Client: The target is a bacterial enzyme, 6-carboxy-5,6,7,8-tetrahydropterin synthase, and the site consists mostly of strands and neighbouring loops.

The target sequence is: MFRITKEFHFSASHRLTTLPADHQCGRLHGHNYVVEVELSAATLNSHGFVRDYHELAPLKSYIDESFDHRHLNEVLGHDQVTAECLAKHFYDWCKDRLPETSAVRVSETPKTWAEYRP

The starting minibinder, 67 residues long, is: MSLEKKIKKLNRMFDFIKKLDDPDMKLETVFEAVDFAKKSGVKLTKEQKEIILKVAGEKGYEKLMNQ

Predicted structure:
């Protein structure tokens, strides 16, 4: 099984409405997010790739136009805006367009990651 | 990117700064916004300059605006 990854970055705010207002995450706050997309294949294409990294450009455009410096609750139209929920959101978006998509990981801080892998 | 899209992005960055409760994220985003305006050739509005001053303080404002 061959595997490739690519990282994408954006800044956004969110509010976790299921937490109390006196909890820091229950207030409107921001993160510098990292999204790491993993693609996997048992065989390589005619150029020796799982997929050409340039074909991930639509994801970069999606992130830059729809997520960067925006409020995730508004972007997604709901309040399920944890790193775990974002990982699944980006997984579904990628899988629909890139069949080799095997996982997405989202980080809100340099030391913490949430992964969605079906 | 068109001039209209650059102005819209700059305005979005300042709206983001105003809504945040995190002073470190505010300051970081102010630095990013000033750099973006400079590289994009977009002029900062009076209101945007007032936000930069409030977030970065007088010394930070002078440093950012004199590069």
């Amino acid at each position: 099984m061959f595997r490739i990854t690519k990282e994408f970055h954006f800044s956004a705010s969110h509010r976790l409405t299921t937490l109390p207002a006196d909890h820091q995450c229950g207030r409107l706050h921001g993160h510098n997010y990292v999204v790491e997309v993993e693609l996997s294949a048992a065989t390589l294409n005619s150029h020796g790739f799982v997929r050409d990294y340039h074909e991930l450009a639509p994801l970069k455009s999606y992130i830059d136009e729809s997520f960067d410096h925006r409020h995730l609750n508004e972007v997604l139209g709901h309040d399920q805006v944890t790193a775990e929920c974002l990982a699944k959101h980006f997984y579904d978006w990628c899988k629909d367009r890139l069949p080799e998509t095997s996982a997405v990981r989202v980080s809100e801080t340099p030391k913490t990651w949430a992964e969605y892998r079906p | 990117m068109s001039l209209e899209k650059k102005i819209k992005k700059l305005n979005r960055m300042f709206d983001f700064i105003k809504k945040l409760d995190d002073p470190d994220m505010k300051l970081e985003t102010v630095f990013e916004a000033v750099d973006f305006a400079k590289k994009s050739g977009v002029k900062l509005t009076k209101e945007q300059k007032e936000i930069i001053l409030k977030v970065a303080g007088e010394k930070g404002y002078e440093k950012l605006m004199n590069q």

Consultant: Every structure and outcome here is a computed view of the interface, and none is a laboratory measurement. Each mutant is compared with the current lead, initially the starting design, and only improvements carry forward.

Client: Binder Glu32, in helix 2, hydrogen-bonds to target His69. If the E32Y mutant were built, would it beat the starting design?

Consultant: Probably not; they are predicted to be even. Tyrosine rests against His69, perhaps making up for the lost hydrogen bond. Glu32 stays.

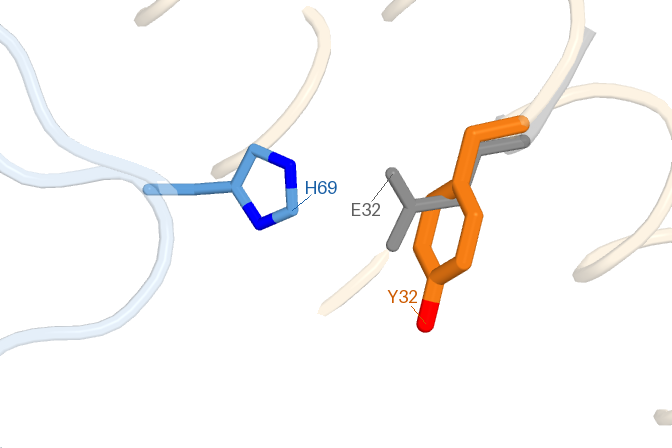
E32Y beside target His69, with the old side chain gray, the new one orange and target residues blue. These views use one predicted model apiece and draw its polar contacts as dashes; the discussion ignores those that don't recur across predictions.

Client: Binder Phe16, in helix 1, lies against target Ser11, Ala12, Ser13 and His69. Does F16I favour binding or disfavour it?

Consultant: It strongly disfavours it in the prediction, leaving no reliable placement for the binder. Isoleucine is hydrophobic, but probably cannot cover this surface as a flat ring does.

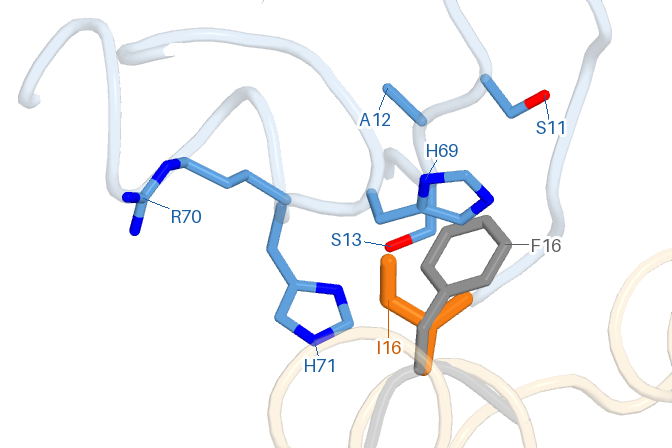
F16I laid onto the earlier pose, near target Ser11, Ala12, Ser13 and His69.

Client: And F16T, replacing that same ring: good idea or bad idea?

Consultant: Bad idea; predicted binding drops sharply. The pose is uncertain, and threonine is likely too small and polar to fill in.

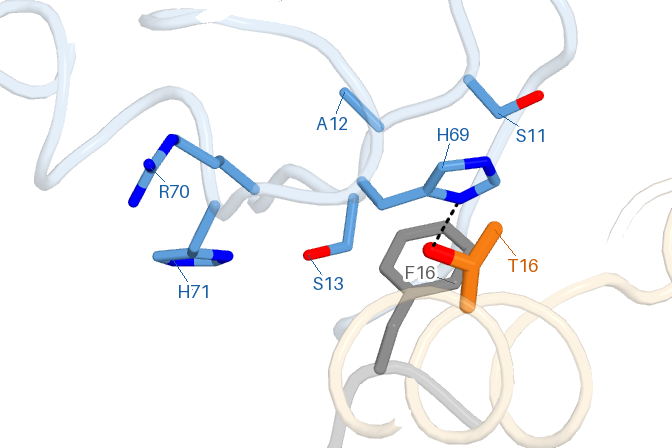
F16T with target Ser11, Ala12, Ser13 and His69.

Client: Would F16S, at the same spot, beat the current lead?

Consultant: Probably not; it is expected to fall far short. No clear binding mode emerges, plausibly because serine offers almost no surface for packing.

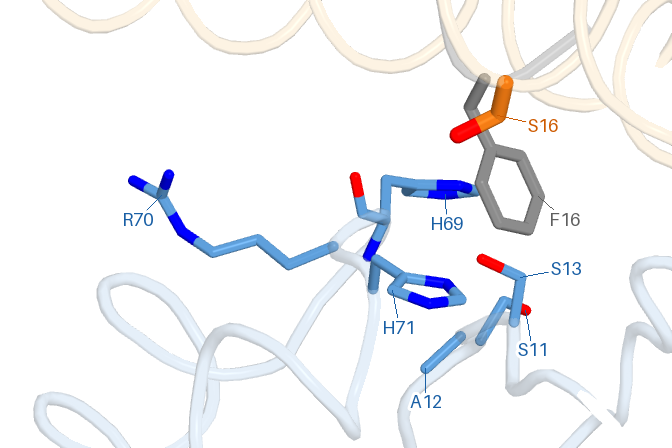
F16S with target Ser11 to Ser13 and His69 to His71.

Client: Binder Arg12 hydrogen-bonds to the target's Asp68 backbone and leans on His69 and Arg70. Binder Asp21, in a loop, grazes target Arg27 and Leu28. Do R12N, F16K and D21Q together favour binding?

Consultant: They heavily disfavour modelled binding, and no pose is dependable. Losing Phe16 could be enough, given the single replacements, but these three effects cannot be separated.

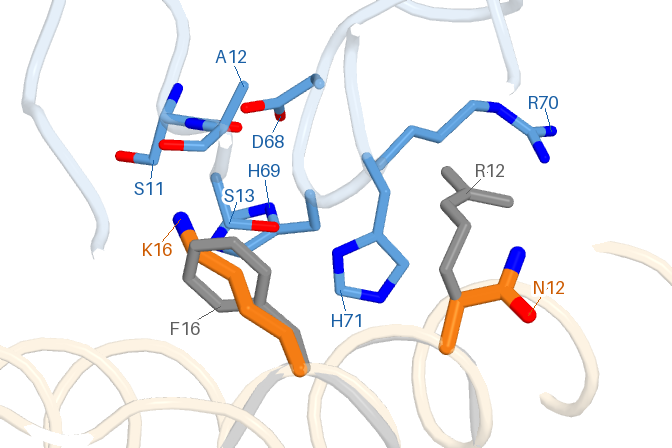
F16K and R12N laid onto the earlier pose, near target Ser13, Asp68, His69 and Arg70.

Client: Binder Met25, in helix 2, touches target Asn32. Is M25F a good idea or a bad one?

Consultant: A good one; predicted affinity rises. The ring spans target Gly30, His31 and Asn32, and elsewhere binder Lys9 gains a salt bridge to target Asp68. Glycine leaves the strand's backbone accessible, which probably suits a flat, rigid ring. This becomes the current lead.

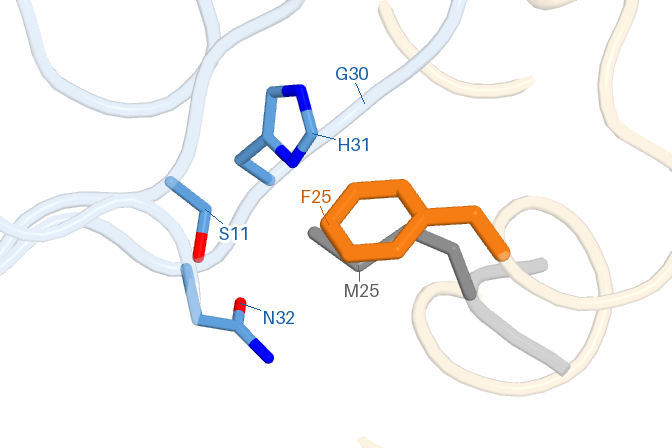
M25F with target Ser11, Gly30, His31 and Asn32.

Client: Binder Asp21 now rests on target Leu28, binder Asp22 on target His29, and Phe25 on that strand. Would D21A, D22T and F25Y together beat the current lead?

Consultant: Probably not; computed binding is far weaker. Yet Ala21 makes a backbone hydrogen bond with Leu28, Thr22 still touches His29, and Tyr25 adds hydrogen bonds to target Asn32 and the His31 backbone. The contacts do not explain the loss, and no single replacement can be blamed.

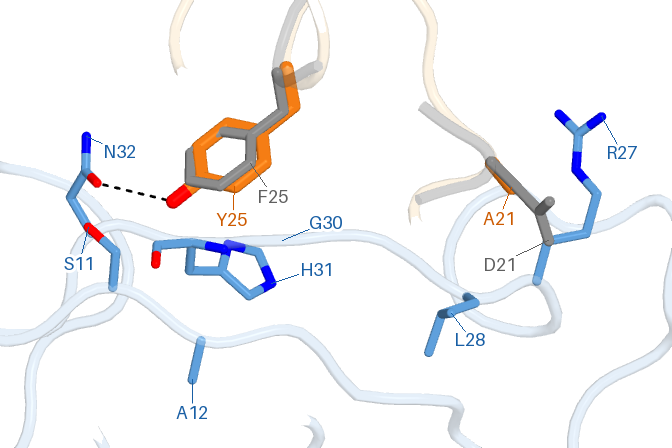
F25Y and D21A with target Arg27, Leu28 and Gly30 to Asn32.

Client: Binder Arg12 contacts target Asp68 and Arg70, Phe16 covers the patch around target Ser13 and His69, and binder Thr29 skims His69. Do R12W, F16S and T29S favour binding or disfavour it?

Consultant: They are predicted to disfavour it greatly. The binder has no settled position, as with F16S alone, so the missing phenylalanine may suffice to explain it.

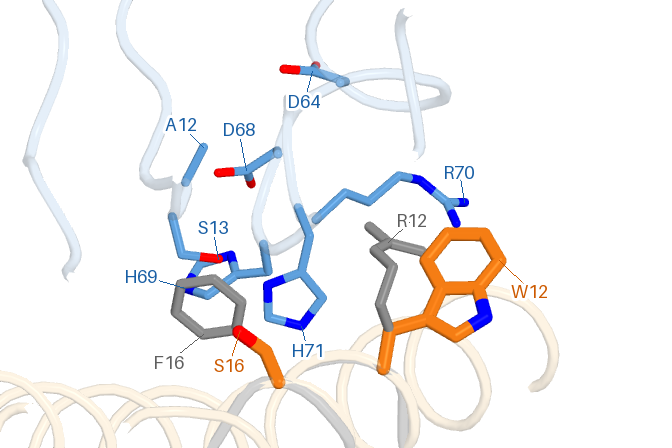
R12W and F16S laid onto the earlier pose, near target Ser13, Asp68, His69 and Arg70.

Client: Binder Glu28, in helix 2, hydrogen-bonds to target Asn32. E28Q: good idea or bad?

Consultant: Good idea; modelled affinity improves. Glutamine keeps that bond, while binder Asp22 gains one to the target's Gly30 backbone and Phe25 reaches target Ser11. A neutral amide can both donate and accept hydrogen bonds, which may suit asparagine better. The current lead now carries M25F and E28Q.

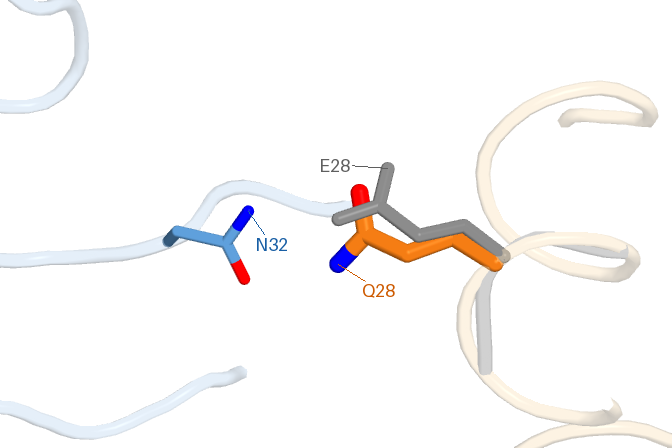
E28Q with target Asn32.

Client: Binder Lys54, in helix 3, makes no lasting contact with the target. Would K54E outdo the current lead?

Consultant: Probably not; its predicted binding falls short. Glu54 makes no lasting contact either, but binder Asp22 loses its hold on target His29 and Gly30. The charge reversal may act indirectly, though the contacts do not show how.

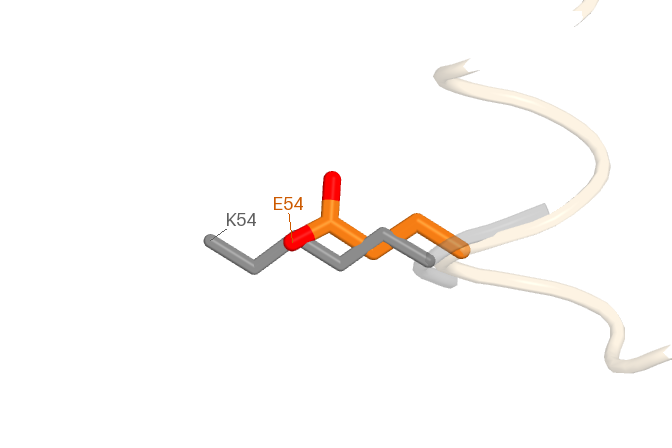
K54E, with no target residue close enough to draw.

Client: Binder Arg12 bonds to the target's Asp68 backbone and lies against Arg70 despite their like charges. Does R12H favour binding?

Consultant: It disfavours it, by the prediction. Histidine touches and hydrogen-bonds to Arg70 but loses Asp68. Reaching that backbone seems to matter more than easing the repulsion.

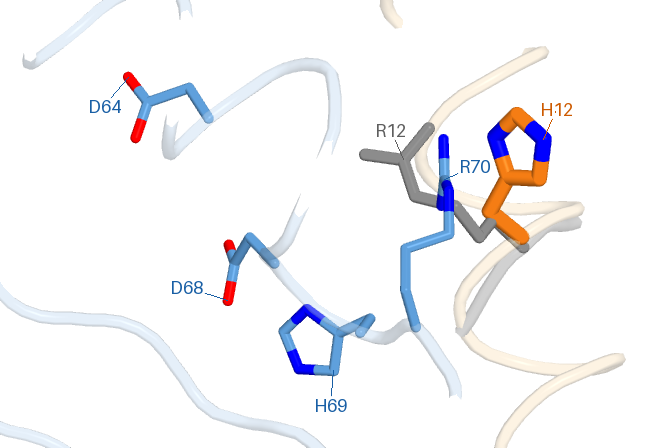
R12H with target Asp64, Asp68, His69 and Arg70.

Client: Binder Phe25 covers target Ser11, Gly30, His31 and Asn32. Is F25N a good idea or a bad one?

Consultant: A bad one; expected binding falls steeply. No trustworthy pose remains, probably because a small polar amide cannot replace the ring's broad contact.

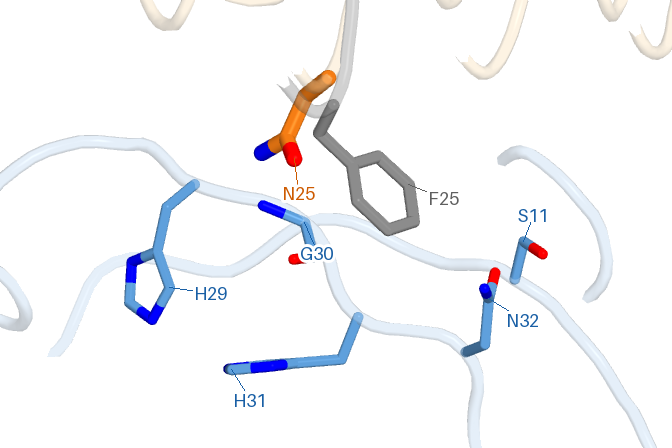
F25N with target Ser11 and His29 to Asn32.

Client: Binder Lys19, in helix 1, only brushes target Leu28 and Glu74. If built, would K19M beat the current lead?

Consultant: Probably not; it is modelled to bind less well. Methionine settles against target Leu28 and His71, but the binder's loop loses contacts with target Arg27, the Leu28 backbone and His29. The new packing may come at the loop's expense.

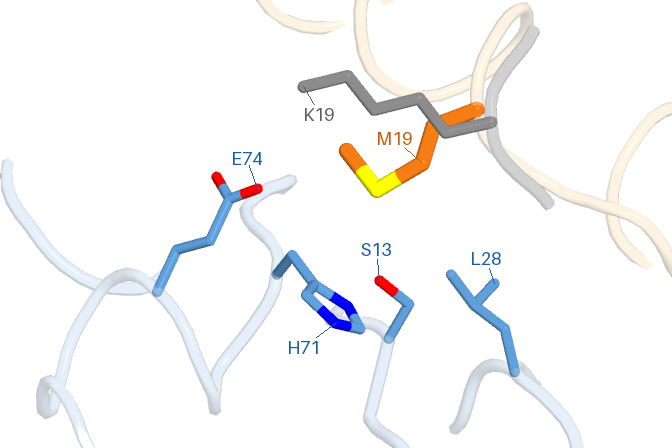
K19M with target Ser13, Leu28, His71 and Glu74.

Client: R12G removes the binder side chain that meets target Asp68 and Arg70. Does that favour binding or disfavour it?

Consultant: It disfavours predicted binding severely. Glycine merely grazes target His69, although binder Lys9 gains a hydrogen bond there. Unlike histidine, it keeps no contact with Arg70, and it may also loosen helix 1.

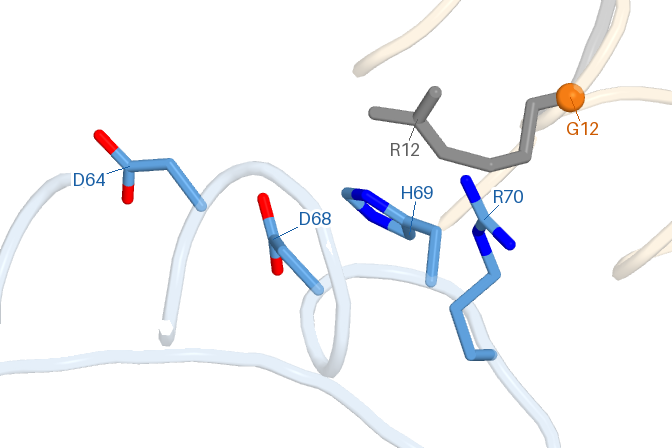
R12G with target Asp64, Asp68, His69 and Arg70.

Client: Binder Leu20 touches target His29, binder Asp21 touches target Arg27 and pairs backbones with Leu28, and Phe25 covers the strands. L20M, D21Y and F25L: good idea or bad?

Consultant: Bad idea; computed binding drops. Met20 only brushes Leu28, Tyr21 keeps Arg27 but loses the backbone bond, and Leu25 covers just target Gly30 and His31. Reduced packing is a plausible cause, though no replacement is isolated.

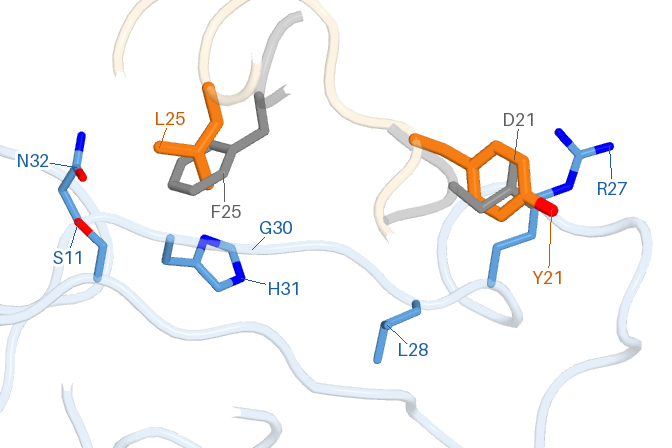
F25L and D21Y with target Arg27, Leu28, Gly30 and His31.

Client: Binder Asp15, in helix 1, has no steady partner, Asp21 meets target Arg27 and Leu28, and binder Thr29, in helix 2, skims target His69. Would D15N, D21E and T29I beat the current lead?

Consultant: Most likely, yes; predicted binding improves. Glu21 forms a salt bridge with Arg27, Asn15 still has no partner, and Ile29 lightly touches target Ser11 and His69. Meanwhile binder Asp22 loses target His29 and Gly30, and Phe25 loses Ser11. Glutamate's longer reach may explain the gain, but the credit belongs to the set, and all three carry forward.

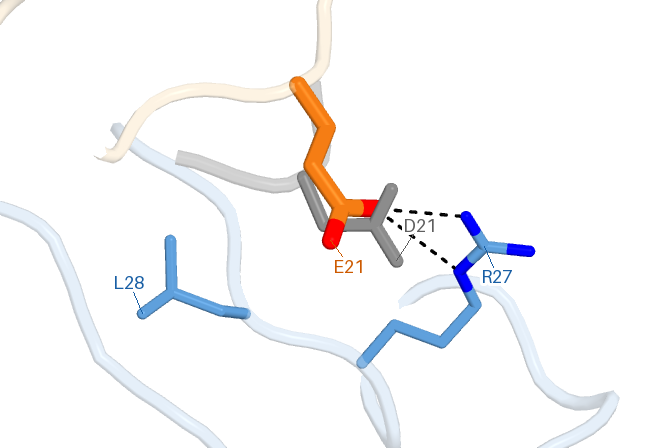
D21E with target Arg27 and Leu28.

Client: Which design is best overall?

Consultant: The one combining D15N, D21E, M25F, E28Q and T29I. It is predicted to bind far better than the start, with a confidently modelled interface.

Its sequence is: MSLEKKIKKLNRMFNFIKKLEDPDFKLQIVFEAVDFAKKSGVKLTKEQKEIILKVAGEKGYEKLMNQ

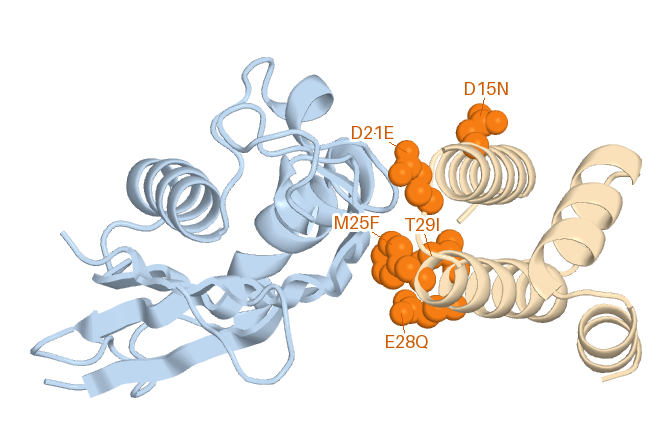
The whole final complex, with the target pale blue, the binder pale orange and side chains that differ from the start as orange spheres.

Client: So what does this target want from a binder?

Consultant: The predictions favour two phenylalanines on the binder: Phe16 against target Ala12, Ser13, His69 and Arg70, and Phe25 over target Gly30 and His31. Around them, they favour a long Arg12 reaching the target's Asp68 backbone and a neutral Gln28 bonding to target Asn32. The best design also sets Met13 against target His69 and an acidic Glu21 against target Arg27, though neither contribution is isolated.

They argue against small, polar or branched side chains at binder position 16, a small polar one at 25, and shortening Arg12. They also discourage methionine at 19 and glutamate at 54, both of which come with lost loop contacts. Extra hydrogen bonds or packing alone do not guarantee better predicted binding, so judge each replacement by the whole interface.